Side-chain preferences of a minibinder for an aspartyl protease from Bradyrhizobium arachidis

A phenylalanine in a loop, one residue from the C-terminus, offers a broad aromatic face at one end of the site considered here. The target is an aspartyl protease from Bradyrhizobium arachidis, possibly a single domain of the protein, and the binder has 74 residues. All structures and binding outcomes below are computed rather than measured.

Target sequence: MDSCIEIGVSFQPPTQVQGGAAGITKVKALIDTGSQWNLIDEDLIKAHNPPVLERLMNHGVARSAIMTNHRVWFMLYSGVGNMLHETGAGGINLSGRMSPWRVILGRKFLQGARFTYDSTAGIGELEILVSPQGFV

Starting binder sequence: MEFYVRMLEYYVYKLSFMADQNPEARRLVRALRRALRSYRRSGDARRFEREAERLRREVERFYDNFRLVVPVRQ

Predicted structure:
Amino acid sequence: MDSCIEIGVSFQPPTQVQGGAAGITKVKALIDTGSQWNLIDEDLIKAHNPPVLERLMNHGVARSAIMTNHRVWFMLYSGVGNMLHETGAGGINLSGRMSPWRVILGRKFLQGARFTYDSTAGIGELEILVSPQGFV
Amino acid sequence: MEFYVRMLEYYVYKLSFMADQNPEARRLVRALRRALRSYRRSGDARRFEREAERLRREVERFYDNFRLVVPVRQ
């Protein structure tokens, strides 16, 4: 059972254009409460060669591994407005697993959200509790 | 005064992604741009600072009242 949404991904601030954004790659993202961090497929990182912010320890089921953390911009789509969310994501090999998703949205992302699941209907809803990110 | 210019430009950037689908975001983008243009023409820093602070509060109110609901397929 996969709780997936379509999102946009960029490794630099995207540019607003008519009808959307330039510099955005649309991918499936898995919503995963079992992951501490946001994770992104290594092939996507390789294709864009973004700067490394830091290195993090990712604690998986079978083992822990060091991963590179990168600044990312996620575009969240809805019928009432598209929300640009700047955060970090660590690189892991997702395409080698034959996964349909290229991003995992972990607890770092979910701390600003409410996820509800209606088991009767088999439908989940992700409510993003948005606020202006601090201007620096 | 550079701080307020950069702040309003940042809000224009963020809200522009919502403006096609959200009338209040569109109104705010227009108001923010008008304030920037007025300052560039007049050079009136004190008036601009007052307008920028008012617009900042409007933008914060917009985000405080806005909830983005994204359906998730199973």

The starting binder grips the target in two main places. Its first helix lays F3, M7 and Y10 against that phenylalanine, F135, and sets F17 among target P14, T15, Q16, A21, M75 and L84. Its C-terminal strand pairs with a target strand, binder L68, V70 and V72 forming backbone hydrogen bonds with I128, L126 and G124. Each step modifies the reference, the best design so far, and is compared with it. Substitutions always refer to the binder.

Following F17->H/V70->L, the first step, the target is predicted to be bound worse than by the reference. In the reference, F17 fills its largely nonpolar pocket and V70 rests on target I5. The variant has no reliable pose, so its contacts cannot be read. Histidine is smaller and more polar than phenylalanine and may suit the pocket poorly, but this step cannot separate the two changes.

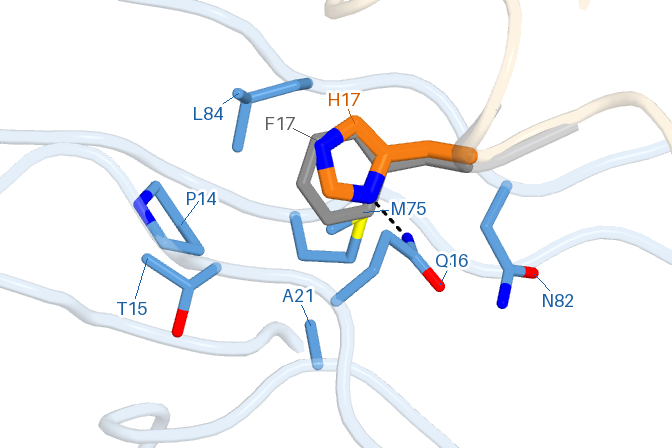
F17->H near target P14, Q16, M75 and L84, with the old side chain in gray, the new one in orange and target residues in blue. Here and below, any dashes link polar atoms that lie close in one sampled model; a bond that most other predictions lack is treated as absent in the text.

In the second step, V72->I seems inconsequential for predicted binding. Isoleucine keeps the strand's backbone bond to target G124 and still lies against S3, I5 and F115, although it gives up valine's contacts with C4, I31, E125 and L126. Both side chains are nonpolar and beta-branched, which probably makes either acceptable in this strand.

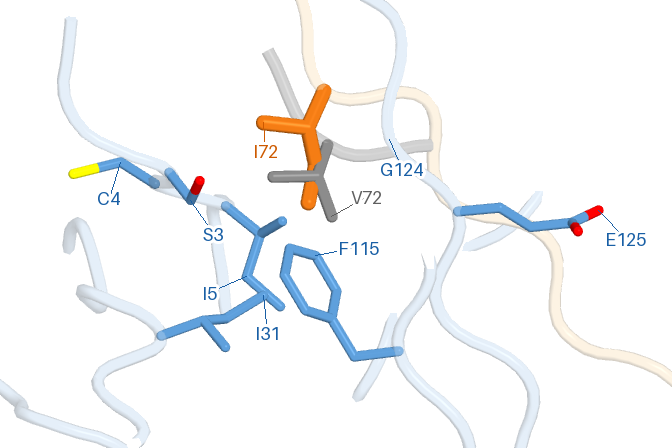
V72->I among target S3, I5, I31, F115 and G124.

The third step introduces R67->F, and computed affinity worsens sharply. Binder R67 lies in the loop just before the strand, against target E127. With phenylalanine there, the complex cannot be modelled with confidence. Exchanging a flexible cation for a neutral ring beside a carboxylate plausibly removes an attraction that helps position the strand.

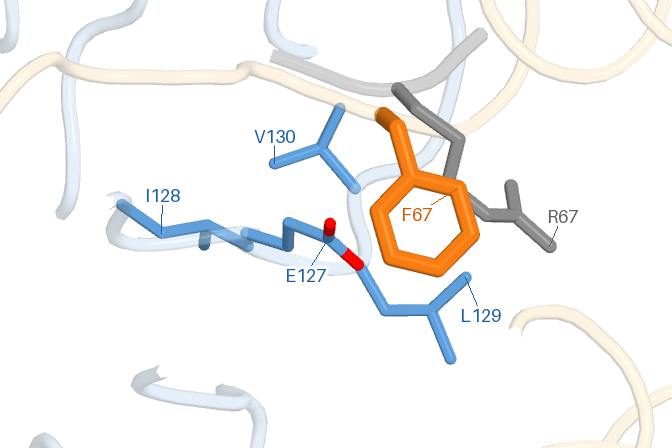
R67->F beside target E127, I128, L129 and V130.

With Y10->H/F17->S/F66->K, binding is expected to be far weaker than for the reference. This step replaces three aromatic residues, which meet the target at F135, in the pocket around M75, and at V80 and V130, respectively. No dependable pose results. Serine would leave most of the pocket empty, making it a reasonable suspect, though no substitution is tested alone.

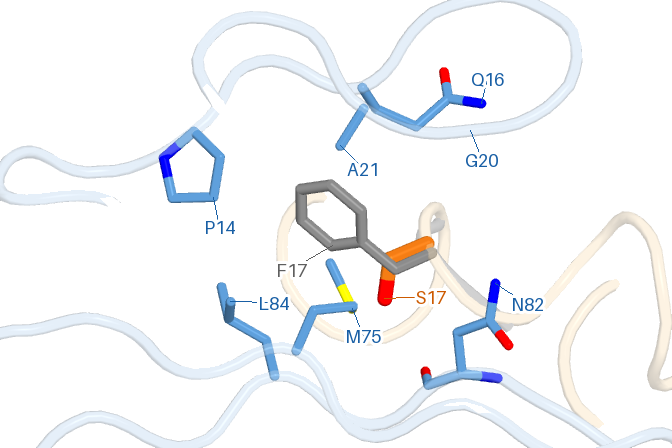
F17->S near target P14, Q16, M75 and L84, with the variant laid onto the earlier design's pose.

The combination F3->N/F17->H/V69->A appears unfavorable to predicted binding. The original residues touch the target at F135, in the pocket and at E125, and each replacement offers less nonpolar surface. The pose is again uncertain. Both variants carrying H17 fare worse, which points toward that substitution without isolating it.

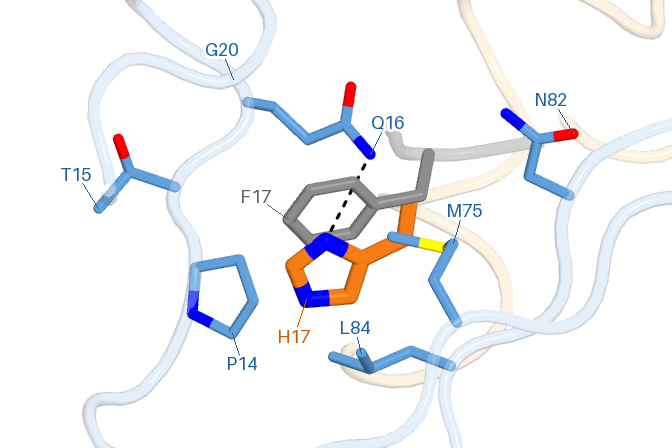
F17->H near target P14, T15, Q16, M75 and L84.

The sixth step makes R6->A/V70->L/V72->I, and modelled affinity is maintained. Binder R6 only grazes target F135 and V136, so alanine has little to lose. L70 keeps its contact with target I5 and adds side-chain packing on L126, while I72 touches S3, I31, F115 and G124. The strand pairing survives at both positions. Since L70 is tolerated here, H17 becomes the likelier cause of the first step's decline.

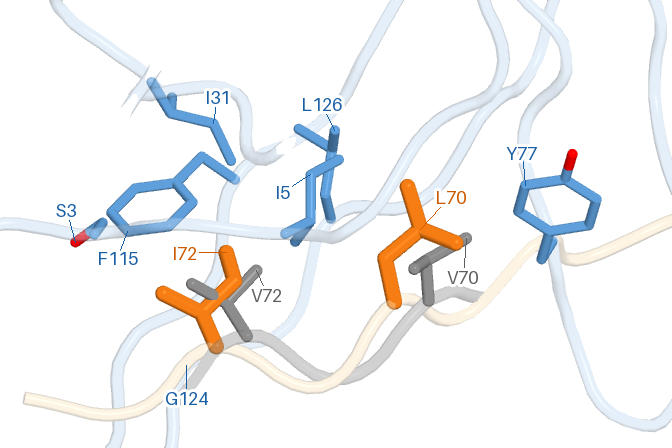
V72->I and V70->L near target S3, I5, I31, F115 and L126.

After F17->W, the target should be bound about as well as by the reference, according to the prediction. Tryptophan meets the same target residues as phenylalanine. Binder S16 gains a hydrogen bond to target Q16, while binder Y13 and M18 lose their packing on P14 and G81. The pocket apparently accepts a larger, mostly nonpolar ring without rewarding it.

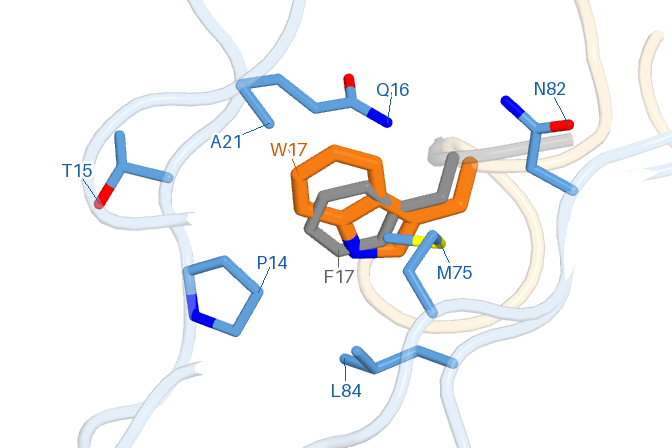
F17->W among target P14, T15, Q16, A21, M75 and L84.

The pair V69->Y/V70->M seems to make little difference to computed binding. Y69 retains valine's contact with target E125 and adds a hydrogen bond to E127. M70 reaches beyond target I5 to L76 and L126, while binder L68 loses its contact with M83. The added contacts bring no net benefit, and the starting design remains the reference.

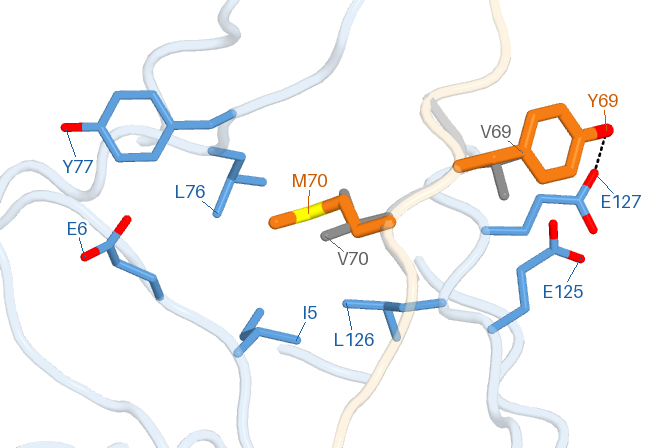
V70->M and V69->Y near target I5, L76, E125, L126 and E127.

The ninth step brings Y63->N/F66->G/Q74->L, with predicted affinity about unchanged. N63 keeps target S131 but lets go of M83 and P132, and G66 loses V80 and only brushes V130. At the binder's terminus, L74 trades glutamine's hydrogen bond to target S3 for packing on S3 and I123. The rings at 63 and 66 may be dispensable, unless L74 is compensating for their loss.

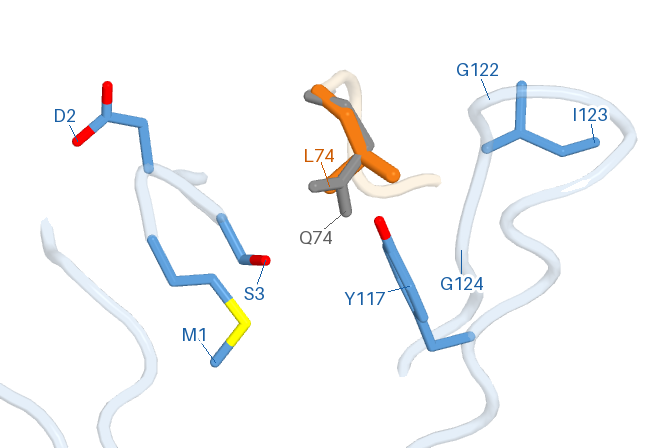
Q74->L near target S3, Y117, G122 and I123.

Following K14->Y/E51->S/L68->Y, the target is predicted to be bound better than by the reference. Y14, in the first helix, preserves lysine's packing on target L84 and adds hydrogen bonds to W73 and E86. Y68 keeps the strand bond to target I128 and the packing on L76 and S78, loses M83, and forms a hydrogen bond with the backbone of Y77. Position 51, in the third helix, has no lasting target contact before or after. Tyrosine's pairing of a ring with a hydroxyl plausibly suits both mixed surfaces, although the credit cannot be divided. This variant becomes the reference.

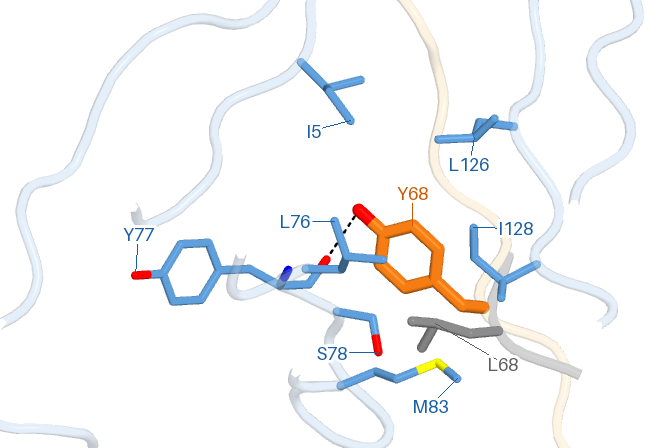
L68->Y among target L76, Y77, S78, M83 and I128.

Placed in this new reference, R67->M appears strongly unfavorable to predicted binding. R67 now forms a salt bridge with target E127, despite the like charge of target R114 nearby. The methionine variant yields no trustworthy pose. Methionine retains much of arginine's length and flexibility, so the missing charged group is the likely cause.

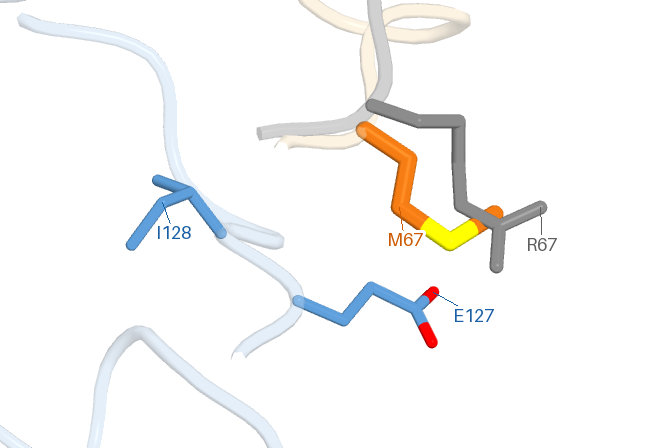
R67->M beside target E127 and I128.

The twelfth step tests F17->Y, and computed affinity worsens. The new side chain forms a hydrogen bond with the backbone of target P14, but no longer packs against P14 or T15. Binder D20 also loses its hydrogen bond to the backbone of target G19. Accommodating a hydroxyl at the tip of the ring may cost more in fit than the new bond returns.

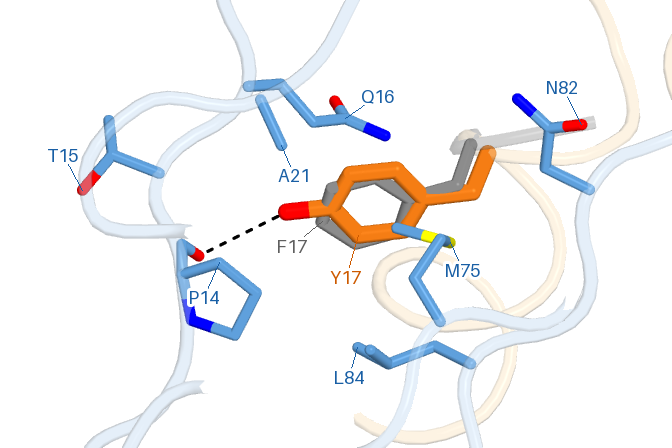
F17->Y among target P14, T15, Q16, A21, M75 and L84.

With Y10->H/Q21->A, binding is expected to be stronger than for the reference. H10 stays against target F135 and exchanges tyrosine's contact with P132 for a hydrogen bond to the backbone of Q133, and binder Y11 now touches F135 too. A21 gives up glutamine's bond to the backbone of target S78 and rests on V80. Smaller side chains may let the helix settle more comfortably, but either change could be responsible. Both are carried forward, and H10 now looks an unlikely cause of the fourth step's decline.

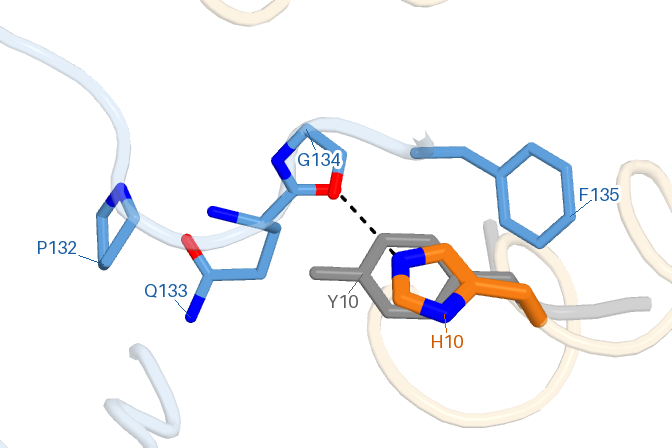
Y10->H beside target P132, Q133, G134 and F135.

The substitution R67->H seems highly unfavorable to modelled binding. Histidine still reaches target E127, but through a hydrogen bond in place of the salt bridge. The helix contacts change as well: binder Y14 loses its bond to target W73, and F17 loses T15 and Q16 while gaining N82. A short, mostly neutral side chain appears unable to stand in for arginine, consistent with the phenylalanine and methionine variants.

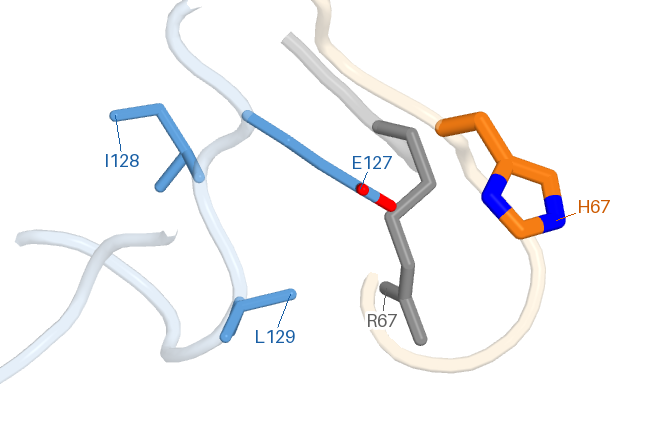
R67->H beside target E127, I128 and L129.

The fifteenth step makes Y13->W/V72->H, and predicted affinity falls steeply. W13 keeps its hydrogen bond to the backbone of target P14 and adds packing on P13, P14 and W73, while binder Y14 loses its bond to W73. H72 bonds to target S3 and remains paired with G124, but abandons the nonpolar I5, I31, F115 and L126. A polar ring in place of valine is the more obvious liability, though disturbance by W13 cannot be excluded.

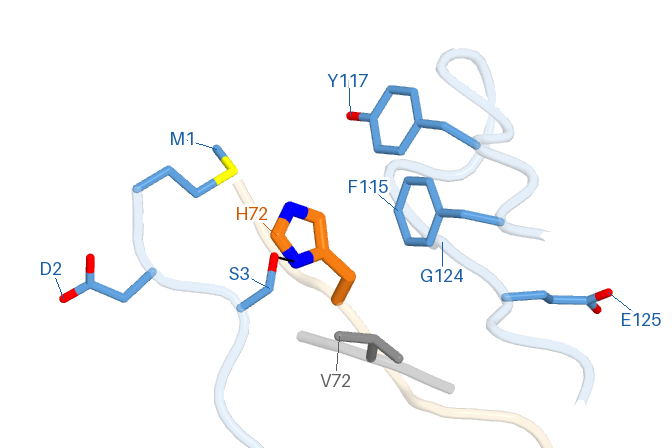
V72->H near target S3, F115, Y117, G124 and E125.

Following F66->L, the target is predicted to be bound better than by the reference. Leucine only skims target V80 and M83, where phenylalanine packs, so its own contacts do not explain the gain. Nearby, binder Y68 exchanges its bond to the backbone of target Y77 for bonds to L76 and S78. Binder H10 gains packing on Q133, and A21 loses V80. The smaller loop residue may let Y68 seat differently. The substitution is retained.

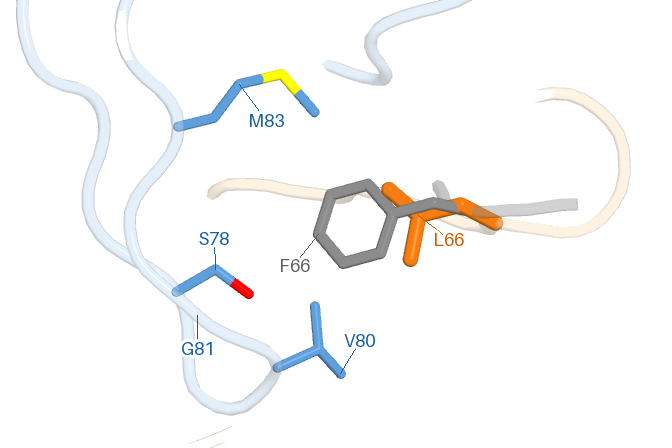
F66->L near target S78, V80, G81 and M83.

The best design overall therefore carries Y10->H/K14->Y/Q21->A/E51->S/F66->L/L68->Y. It has a confidently modelled interface and is predicted to bind far better than the starting design.

Final binder sequence: MEFYVRMLEHYVYYLSFMADANPEARRLVRALRRALRSYRRSGDARRFERSAERLRREVERFYDNLRYVVPVRQ

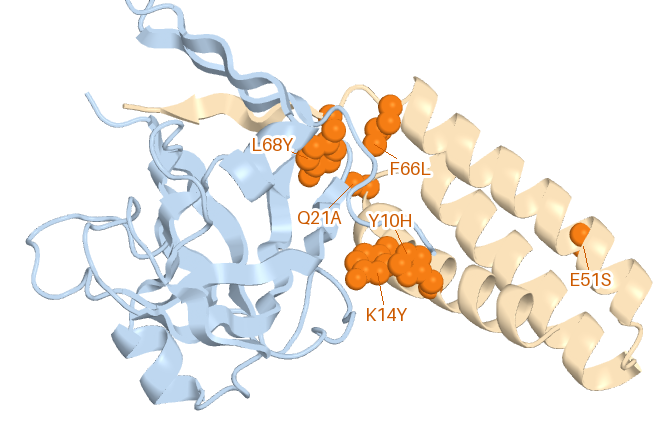
The whole final complex, with the target in pale blue, the binder in pale orange and the side chains that differ from the start as orange spheres.

For this target, the predictions favor a binder strand paired with G124, L126 and I128, preceded by arginine at 67, which in the final model bridges target E125 and E127. Phenylalanine, methionine and histidine are all to be avoided there. Along the strand, they favor valine or isoleucine at 72, facing target I5, I31 and F115, and probably disfavor histidine. Position 70 accepts valine, leucine or methionine. Tyrosine at 68, bonding to the target backbone around L76 and S78, belongs to the preferred combination, and beside it leucine is favored over phenylalanine at 66.

On the helix, the predictions favor phenylalanine or tryptophan at 17, in the pocket lined by target P14, M75 and L84. Tyrosine is poorer there, and histidine and serine occur only in variants predicted to bind worse. Tyrosine at 14 near target E86, histidine at 10 against Q133 and F135, and alanine at 21 are favored within the combinations tested. Added bulk or hydrogen bonds alone do not reliably improve predicted binding, and the clearest preferences are to keep the charge at 67 and the large, mostly nonpolar ring at 17.